# Side-chain changes in a nanobody against a Weissella DUF956 family protein

The target is a DUF956 family protein from Weissella.

Target sequence: MIMAQALNSKILLSGNANAMMSPVNIQQGKMYYGDRGMEFRANTRGGYIQIPWKSVKSVSMEIILKFYYRGFFVTTTDGKTFEFVGGKAKQAVNVFRDHLKPEQIMRRKGVMERKRK

Starting nanobody (VHH), numbered sequentially rather than by an antibody scheme: QVKLEESGGGLVQAGGSLRLSCAASGRTSSILPMGWFRQTPGKERELVAAIAWDDGSTHYADSVKGRFTISRDNAKSTVYLQMNSLKPEDTAVYYCAAVTLLKPDLYWGPGTQVTVSS

Backbone model:
Amino acid sequence: MIMAQALNSKILLSGNANAMMSPVNIQQGKMYYGDRGMEFRANTRGGYIQIPWKSVKSVSMEIILKFYYRGFFVTTTDGKTFEFVGGKAKQAVNVFRDHLKPEQIMRRKGVMERKRK
Amino acid sequence: QVKLEESGGGLVQAGGSLRLSCAASGRTSSILPMGWFRQTPGKERELVAAIAWDDGSTHYADSVKGRFTISRDNAKSTVYLQMNSLKPEDTAVYYCAAVTLLKPDLYWGPGTQVTVSS
Repeated sequence: MIMAQALNSKILLSGNANAMMSPVNIQQGKMYYGDRGMEFRANTRGGYIQIPWKSVKSVSMEIILKFYYRGFFVTTTDGKTFEFVGGKAKQAVNVFRDHLKPEQIMRRKGVMERKRK
Repeated sequence: QVKLEESGGGLVQAGGSLRLSCAASGRTSSILPMGWFRQTPGKERELVAAIAWDDGSTHYADSVKGRFTISRDNAKSTVYLQMNSLKPEDTAVYYCAAVTLLKPDLYWGPGTQVTVSS
């Protein structure tokens, strides 16, 4: 197995997260946020997703129960979208603000806010 | 995956207090926030209070701020709602709810009746 090169030389924040690859493929792991981007490492089988800050088109934060940051969606400049749940999403907003423009950071309606009656 | 059971409801006079409990069982390690909703007949469920499982941060509906307190005991997988200075308009079925890491939808308990008489 060939280990991927580390994306970041300095880690600013990390936390347990799931990558929601499909309704039937949820990968548990850890999210790392650093000087060069964000990196998801799966707990099993060495899977990883590396997203440099330069490759981020937008992040969309998912807030539920009017206060709780559940996670976020990342859209990359090549059009791919990744969904991460957990990963210290509330704290991650501060890292996003340090590396992304304000218009790249969006808010997504939570479950209780999406549809009423 | 997660089962919620409320207790502590009942009949109380206005100005009185009640403490609700909600015990979670099953895959409780995946719980993110938990909270309380309430519902009167013919109306939608209303969020009353919620607490984050990880850092204990809280959120309250304006109608209950200063009167209700949500708390948690992670070791017992239980949340509590202390309801003080109860008013007749607090009369409702109170439901415990949880959100987990694996699914975005809410898990619900069966509910417990709270009745506040004047």

All structures and outcomes described here are computed predictions of the binding interface, not measurements.

1. The first step applies H59W+L101I to the starting design, the initial reference. In the binder, H59 of CDR2 lies against target K66 and F67, and L101 of CDR3 against target V85. The variant comes out far ahead in the prediction and becomes the reference. W59 keeps the same partners, while I101 adds contact with target N18 and a backbone hydrogen bond to target R70, which binder T100 and P104 now also engage. A broader ring and a better seated CDR3 may both contribute.

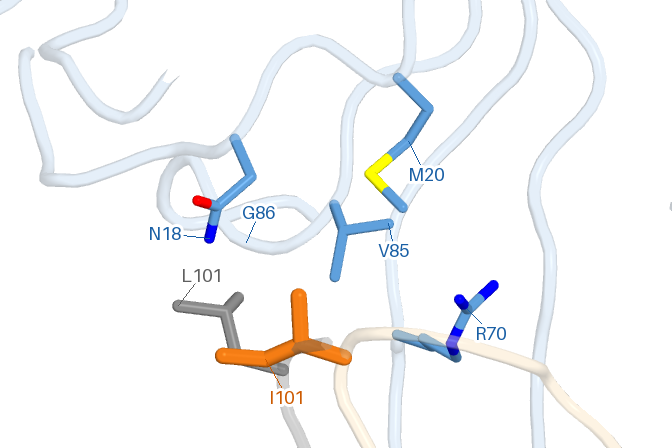
L101I near target N18, R70 and V85, with the old side chain gray, the new one orange and target residues blue. These views use one predicted model apiece and draw its polar contacts as dashes; the text follows the consensus of the predictions, so the two can differ.

2. V99W+P104S alters two CDR3 residues: V99 touches target I64, and P104 rests on target E62 and R70. The prediction puts this pair far behind. W99 reaches target I64 and R70, but S104 has no stable partner and binder T100 loses its hydrogen bond to R70. The bulky indole, the loss of proline's rigidity, or both may unsettle the loop.

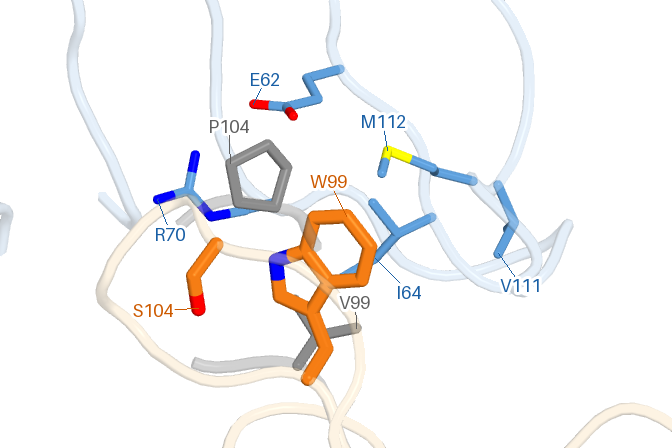
V99W+P104S with target E62, I64 and R70.

3. S30I+K103S replaces S30 in CDR1, which has no lasting target contact, and K103 in CDR3, which only grazes target R70. This design comes out ahead, and both changes carry forward in the new reference. Neither residue gains a contact, so the contacts do not explain the result. Removing a positive charge near an arginine is one possible benefit.

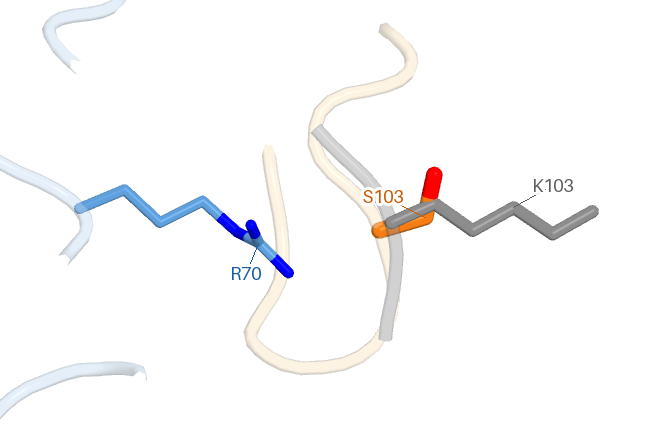
K103S beside target R70.

4. In G35V+A52V, binder G35 starts at the edge of target L65, and A52 sits against target F67 and Y68. The variant falls far behind. V52 retains only Y68, and binder P33, L47 and A50 lose target I64, K66 and L65, respectively. Branched side chains probably need more room than this close fit allows.

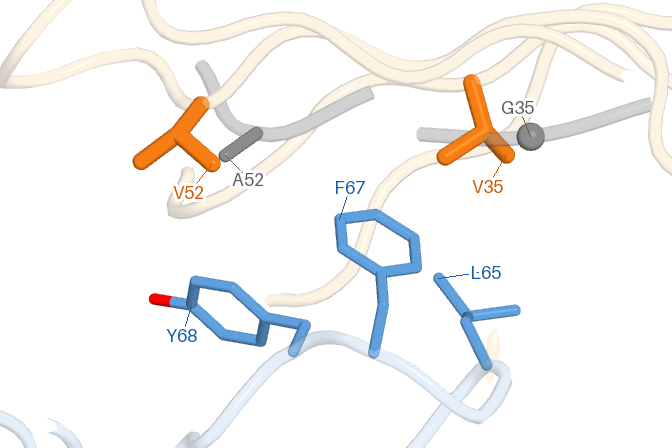
G35V+A52V with target L65, F67 and Y68.

5. S57Y+D105Q changes S57 in CDR2, which brushes target F67, and D105 in CDR3, which has no regular partner. The result is behind the reference. Y57 now lies against F67, while Q105 remains unengaged. An added aromatic contact is not enough here, and the contacts give no clear cause for the setback.

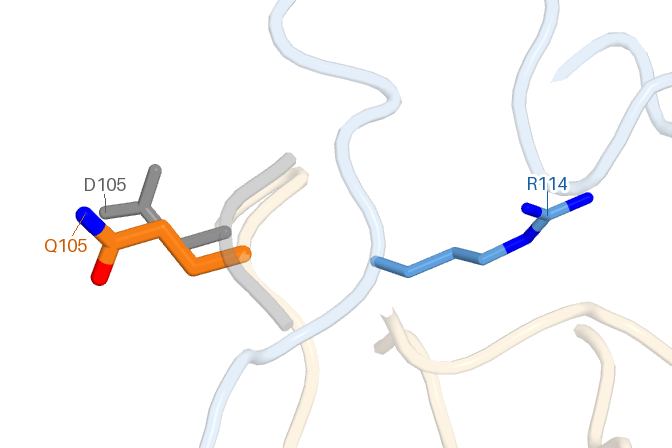
D105Q with target R114.

6. T100K+S103D places two charges near target R70, which forms a backbone hydrogen bond with binder T100 and lightly touches S103. It ends far behind in the prediction. Neither new residue holds a target contact, and binder I101 and P104 lose target N18 and E62, respectively, despite gains elsewhere. The loop appears to rearrange, and aspartate forms no salt bridge with the arginine.

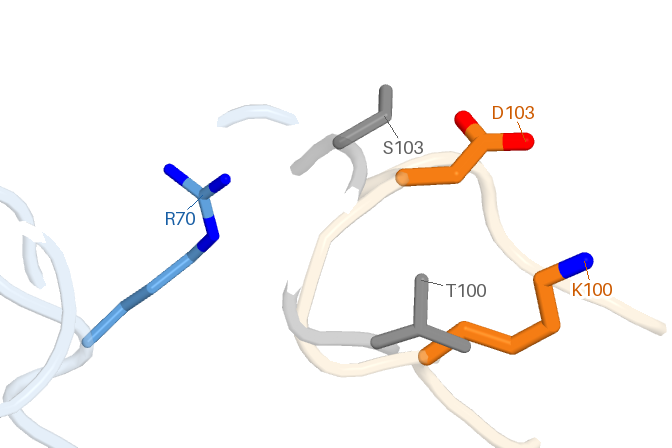
T100K+S103D beside target R70.

7. D54E+I101N acts on D54 in CDR2, in marginal contact with target Y68, and I101, which meets target N18 and makes a backbone hydrogen bond to R70. The pair comes out behind. The longer E54 rests on Y68 and hydrogen-bonds to it. N101 trades its contacts for a backbone hydrogen bond to N18, binder S103 bonds to R70, and binder P104 loses target E62. Lost nonpolar packing in CDR3 may outweigh the new polar contacts.

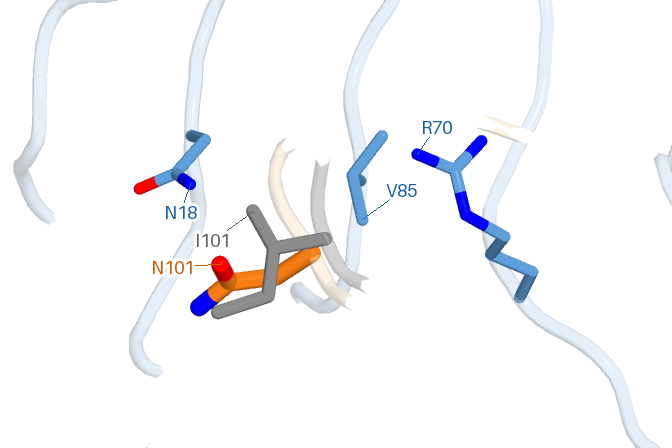
I101N among target N18, R70 and V85.

8. P33R+S103G replaces the CDR1 proline that sits against target I64, L65 and Y68, along with the serine at the fringe of target R70. The prediction places the variant far behind. Its position on the target is too uncertain to assign contacts. A long, charged arginine plausibly fits this hydrophobic patch poorly, though glycine may also loosen CDR3.

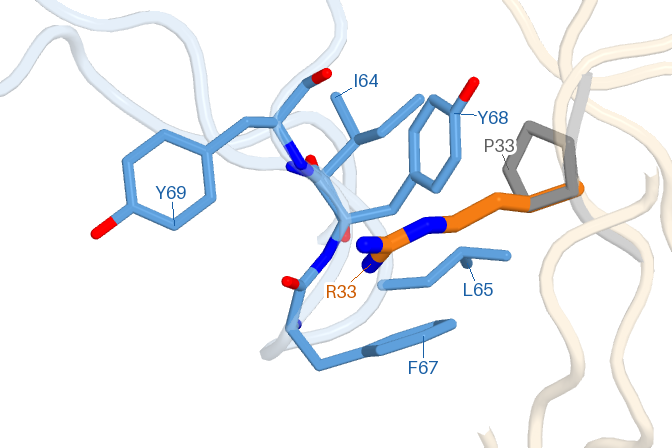
P33R laid onto the earlier design's pose, with target I64, L65, F67 and Y68.

9. I101K+S103A again alters I101, the partner of target N18 and R70, and S103, which skims R70. This variant trails the reference. K101 preserves the backbone hydrogen bond but loses N18, A103 stays peripheral, and binder P104 parts from target E62. A flexible, charged lysine may support the loop less well than isoleucine, especially near an arginine.

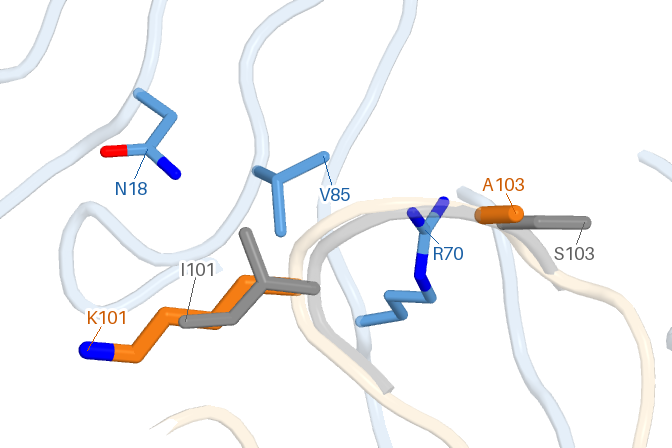
I101K+S103A with target N18, R70 and V85.

10. W59H+S103G restores histidine where W59 covers target K66 and F67, and removes the serine side chain near target R70. The design comes out behind. H59 keeps both partners and G103 remains marginal, but binder P104 loses R70. The result fits a preference for the larger ring, as step 1 suggests, although added loop flexibility could also explain it.

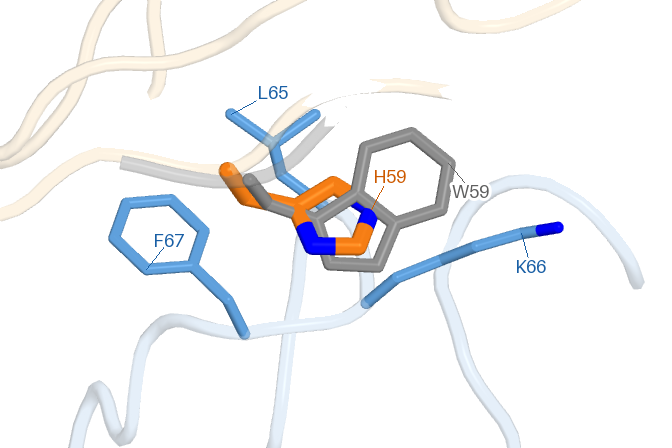
W59H beside target L65, K66 and F67.

11. A50I+D54F makes two CDR2 positions more hydrophobic. A50 nestles against target L65 and F67, while D54 just reaches target Y68. The outcome is far behind the reference. I50 keeps only F67, and F54 finds no stable partner. Binder P33 loses target I64 and L65, and binder L47 loses target K66. As in step 4, extra bulk seems to push the surfaces apart.

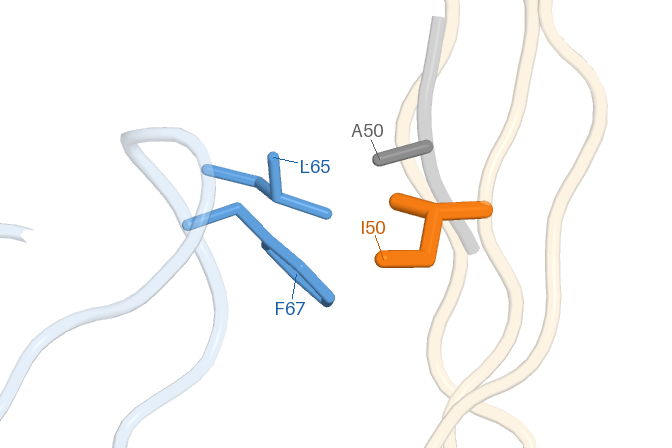
A50I with target L65 and F67.

12. W59Y+T100N exchanges the tryptophan on target K66 and F67 and the threonine with a backbone hydrogen bond to target R70. The prediction leaves this pair far behind. Both replacements keep those contacts, so the size of the drop is unexplained. Tryptophan's surface area or threonine's branching may matter even when the partners stay the same.

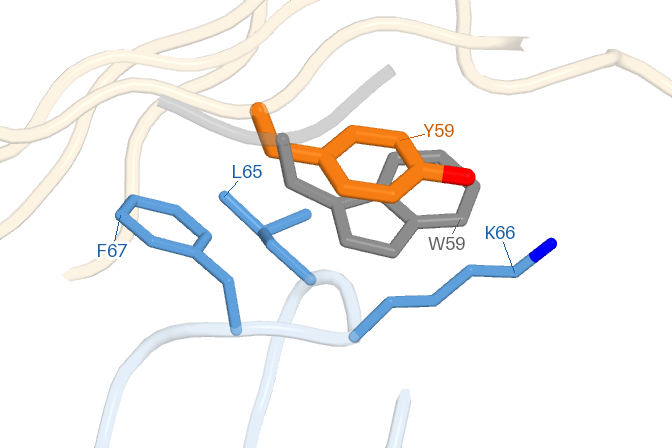
W59Y near target L65, K66 and F67.

13. P33F+T58F puts phenylalanine in place of P33, which contacts target I64, L65 and Y68, and T58, which grazes target F67. It comes out behind. F33 keeps proline's partners and adds F67, while F58 makes no lasting contact. However, binder L47, A50 and A52 lose target K66, L65 and F67, respectively, suggesting that the ring at position 33 gains contact at their expense.

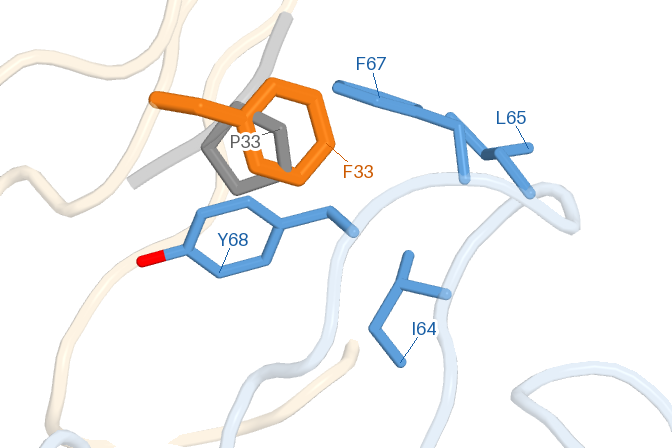
P33F among target I64, L65, F67 and Y68.

14. D54E+I101A lengthens the aspartate bordering target Y68 and trims the isoleucine that engages target N18 and R70. The variant finishes behind the reference. E54 again packs against Y68 and hydrogen-bonds to it. A101 keeps the backbone bond to R70 but loses N18, and binder P104 loses target E62. With steps 7 and 9, this points to a role for the isoleucine side chain, although no step changes it alone.

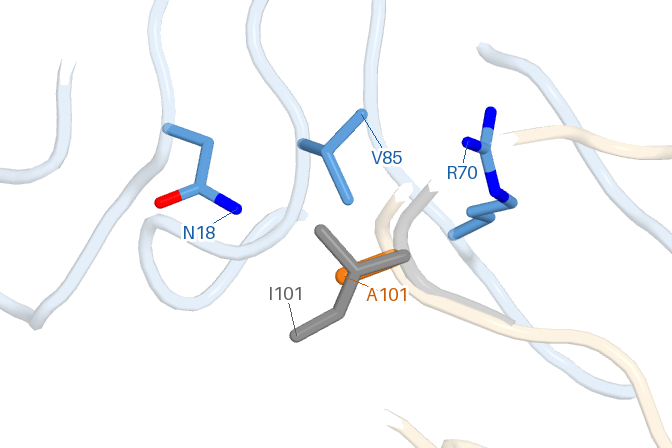
I101A with target N18, R70 and V85.

15. P33L+L102F enlarges the proline on target I64, L65 and Y68, and a CDR3 leucine lightly touching target M20, I26 and R70. The pair lands behind in the prediction. F102 settles on I26 and L33 swaps I64 for target F67, but the binder shifts, and its L47, A50 and A52 lose the same contacts as in step 13. Crowding at position 33 is again a likely cause.

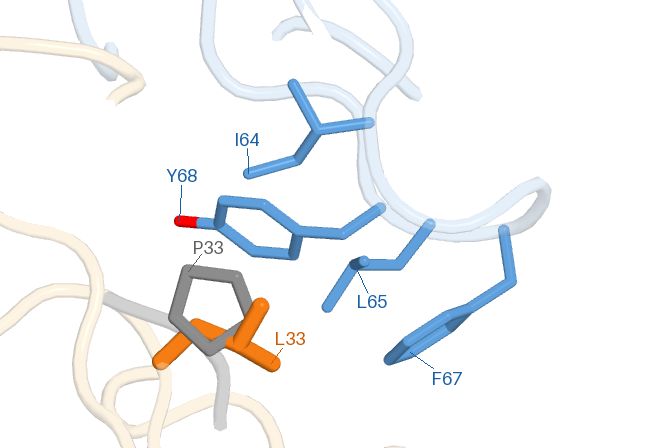
P33L beside target I64, L65, F67 and Y68.

16. P33A+V99L shrinks the proline on target I64, L65 and Y68 and extends the valine that also touches I64. This design comes out ahead and becomes the reference. A33 keeps only Y68, while L99 spans target I64, Y68 and R70, and binder L106 gains target L65. Alanine may free space that leucine fills, though the two effects cannot be separated.

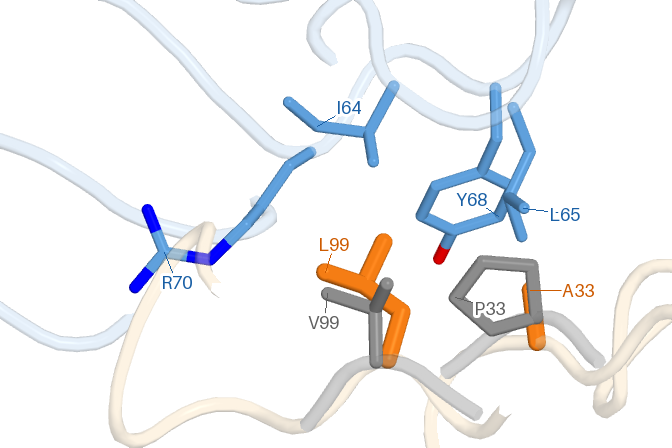
P33A+V99L with target I64, L65, Y68 and R70.

The best design overall is that of step 16, which carries S30I+P33A+H59W+V99L+L101I+K103S. It comes out far ahead of the starting nanobody, and its interface is predicted with confidence.

Final sequence: QVKLEESGGGLVQAGGSLRLSCAASGRTSIILAMGWFRQTPGKERELVAAIAWDDGSTWYADSVKGRFTISRDNAKSTVYLQMNSLKPEDTAVYYCAALTILSPDLYWGPGTQVTVSS

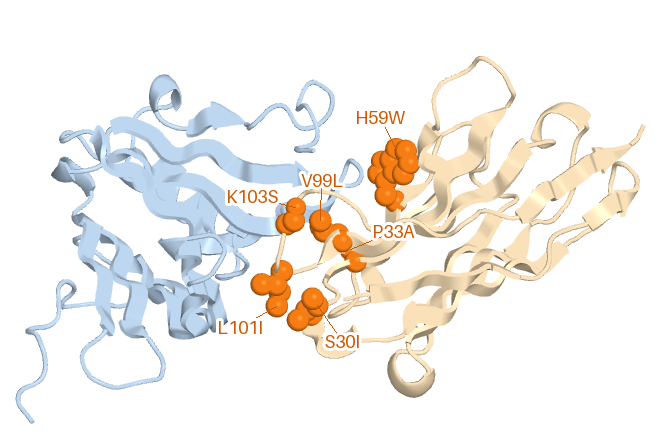
The final complex, with the target pale blue, the binder pale orange and side chains that differ from the start as orange spheres.

The predictions favor a binder that fits closely around the largely hydrophobic target stretch from I64 to Y68. Small side chains suit binder positions 33, 50 and 52, all alanine in the final design. Larger nonpolar residues complete this surface: binder L32 meets target Y68 and R70, binder F37, L47 and L106 meet target L65, and binder W59 covers target K66 and F67. Designs with tryptophan at 59 fare better than those with histidine or tyrosine.

In CDR3, the predictions favor a loop seated on target R70, with backbone hydrogen bonds from binder T100 and I101. Medium aliphatic side chains suit position 99, where leucine reaches target I64, Y68 and R70, and position 101, where isoleucine meets target N18. Proline at binder position 104 rests on target E62, I64 and R70, and a small, neutral serine is compatible with position 103.

The predictions disfavor added bulk at binder positions 33, 35, 50 and 52, charged residues near target R70, and new peripheral contacts that come with the loss of central ones. Because every step pairs two changes, each single-position preference remains an inference.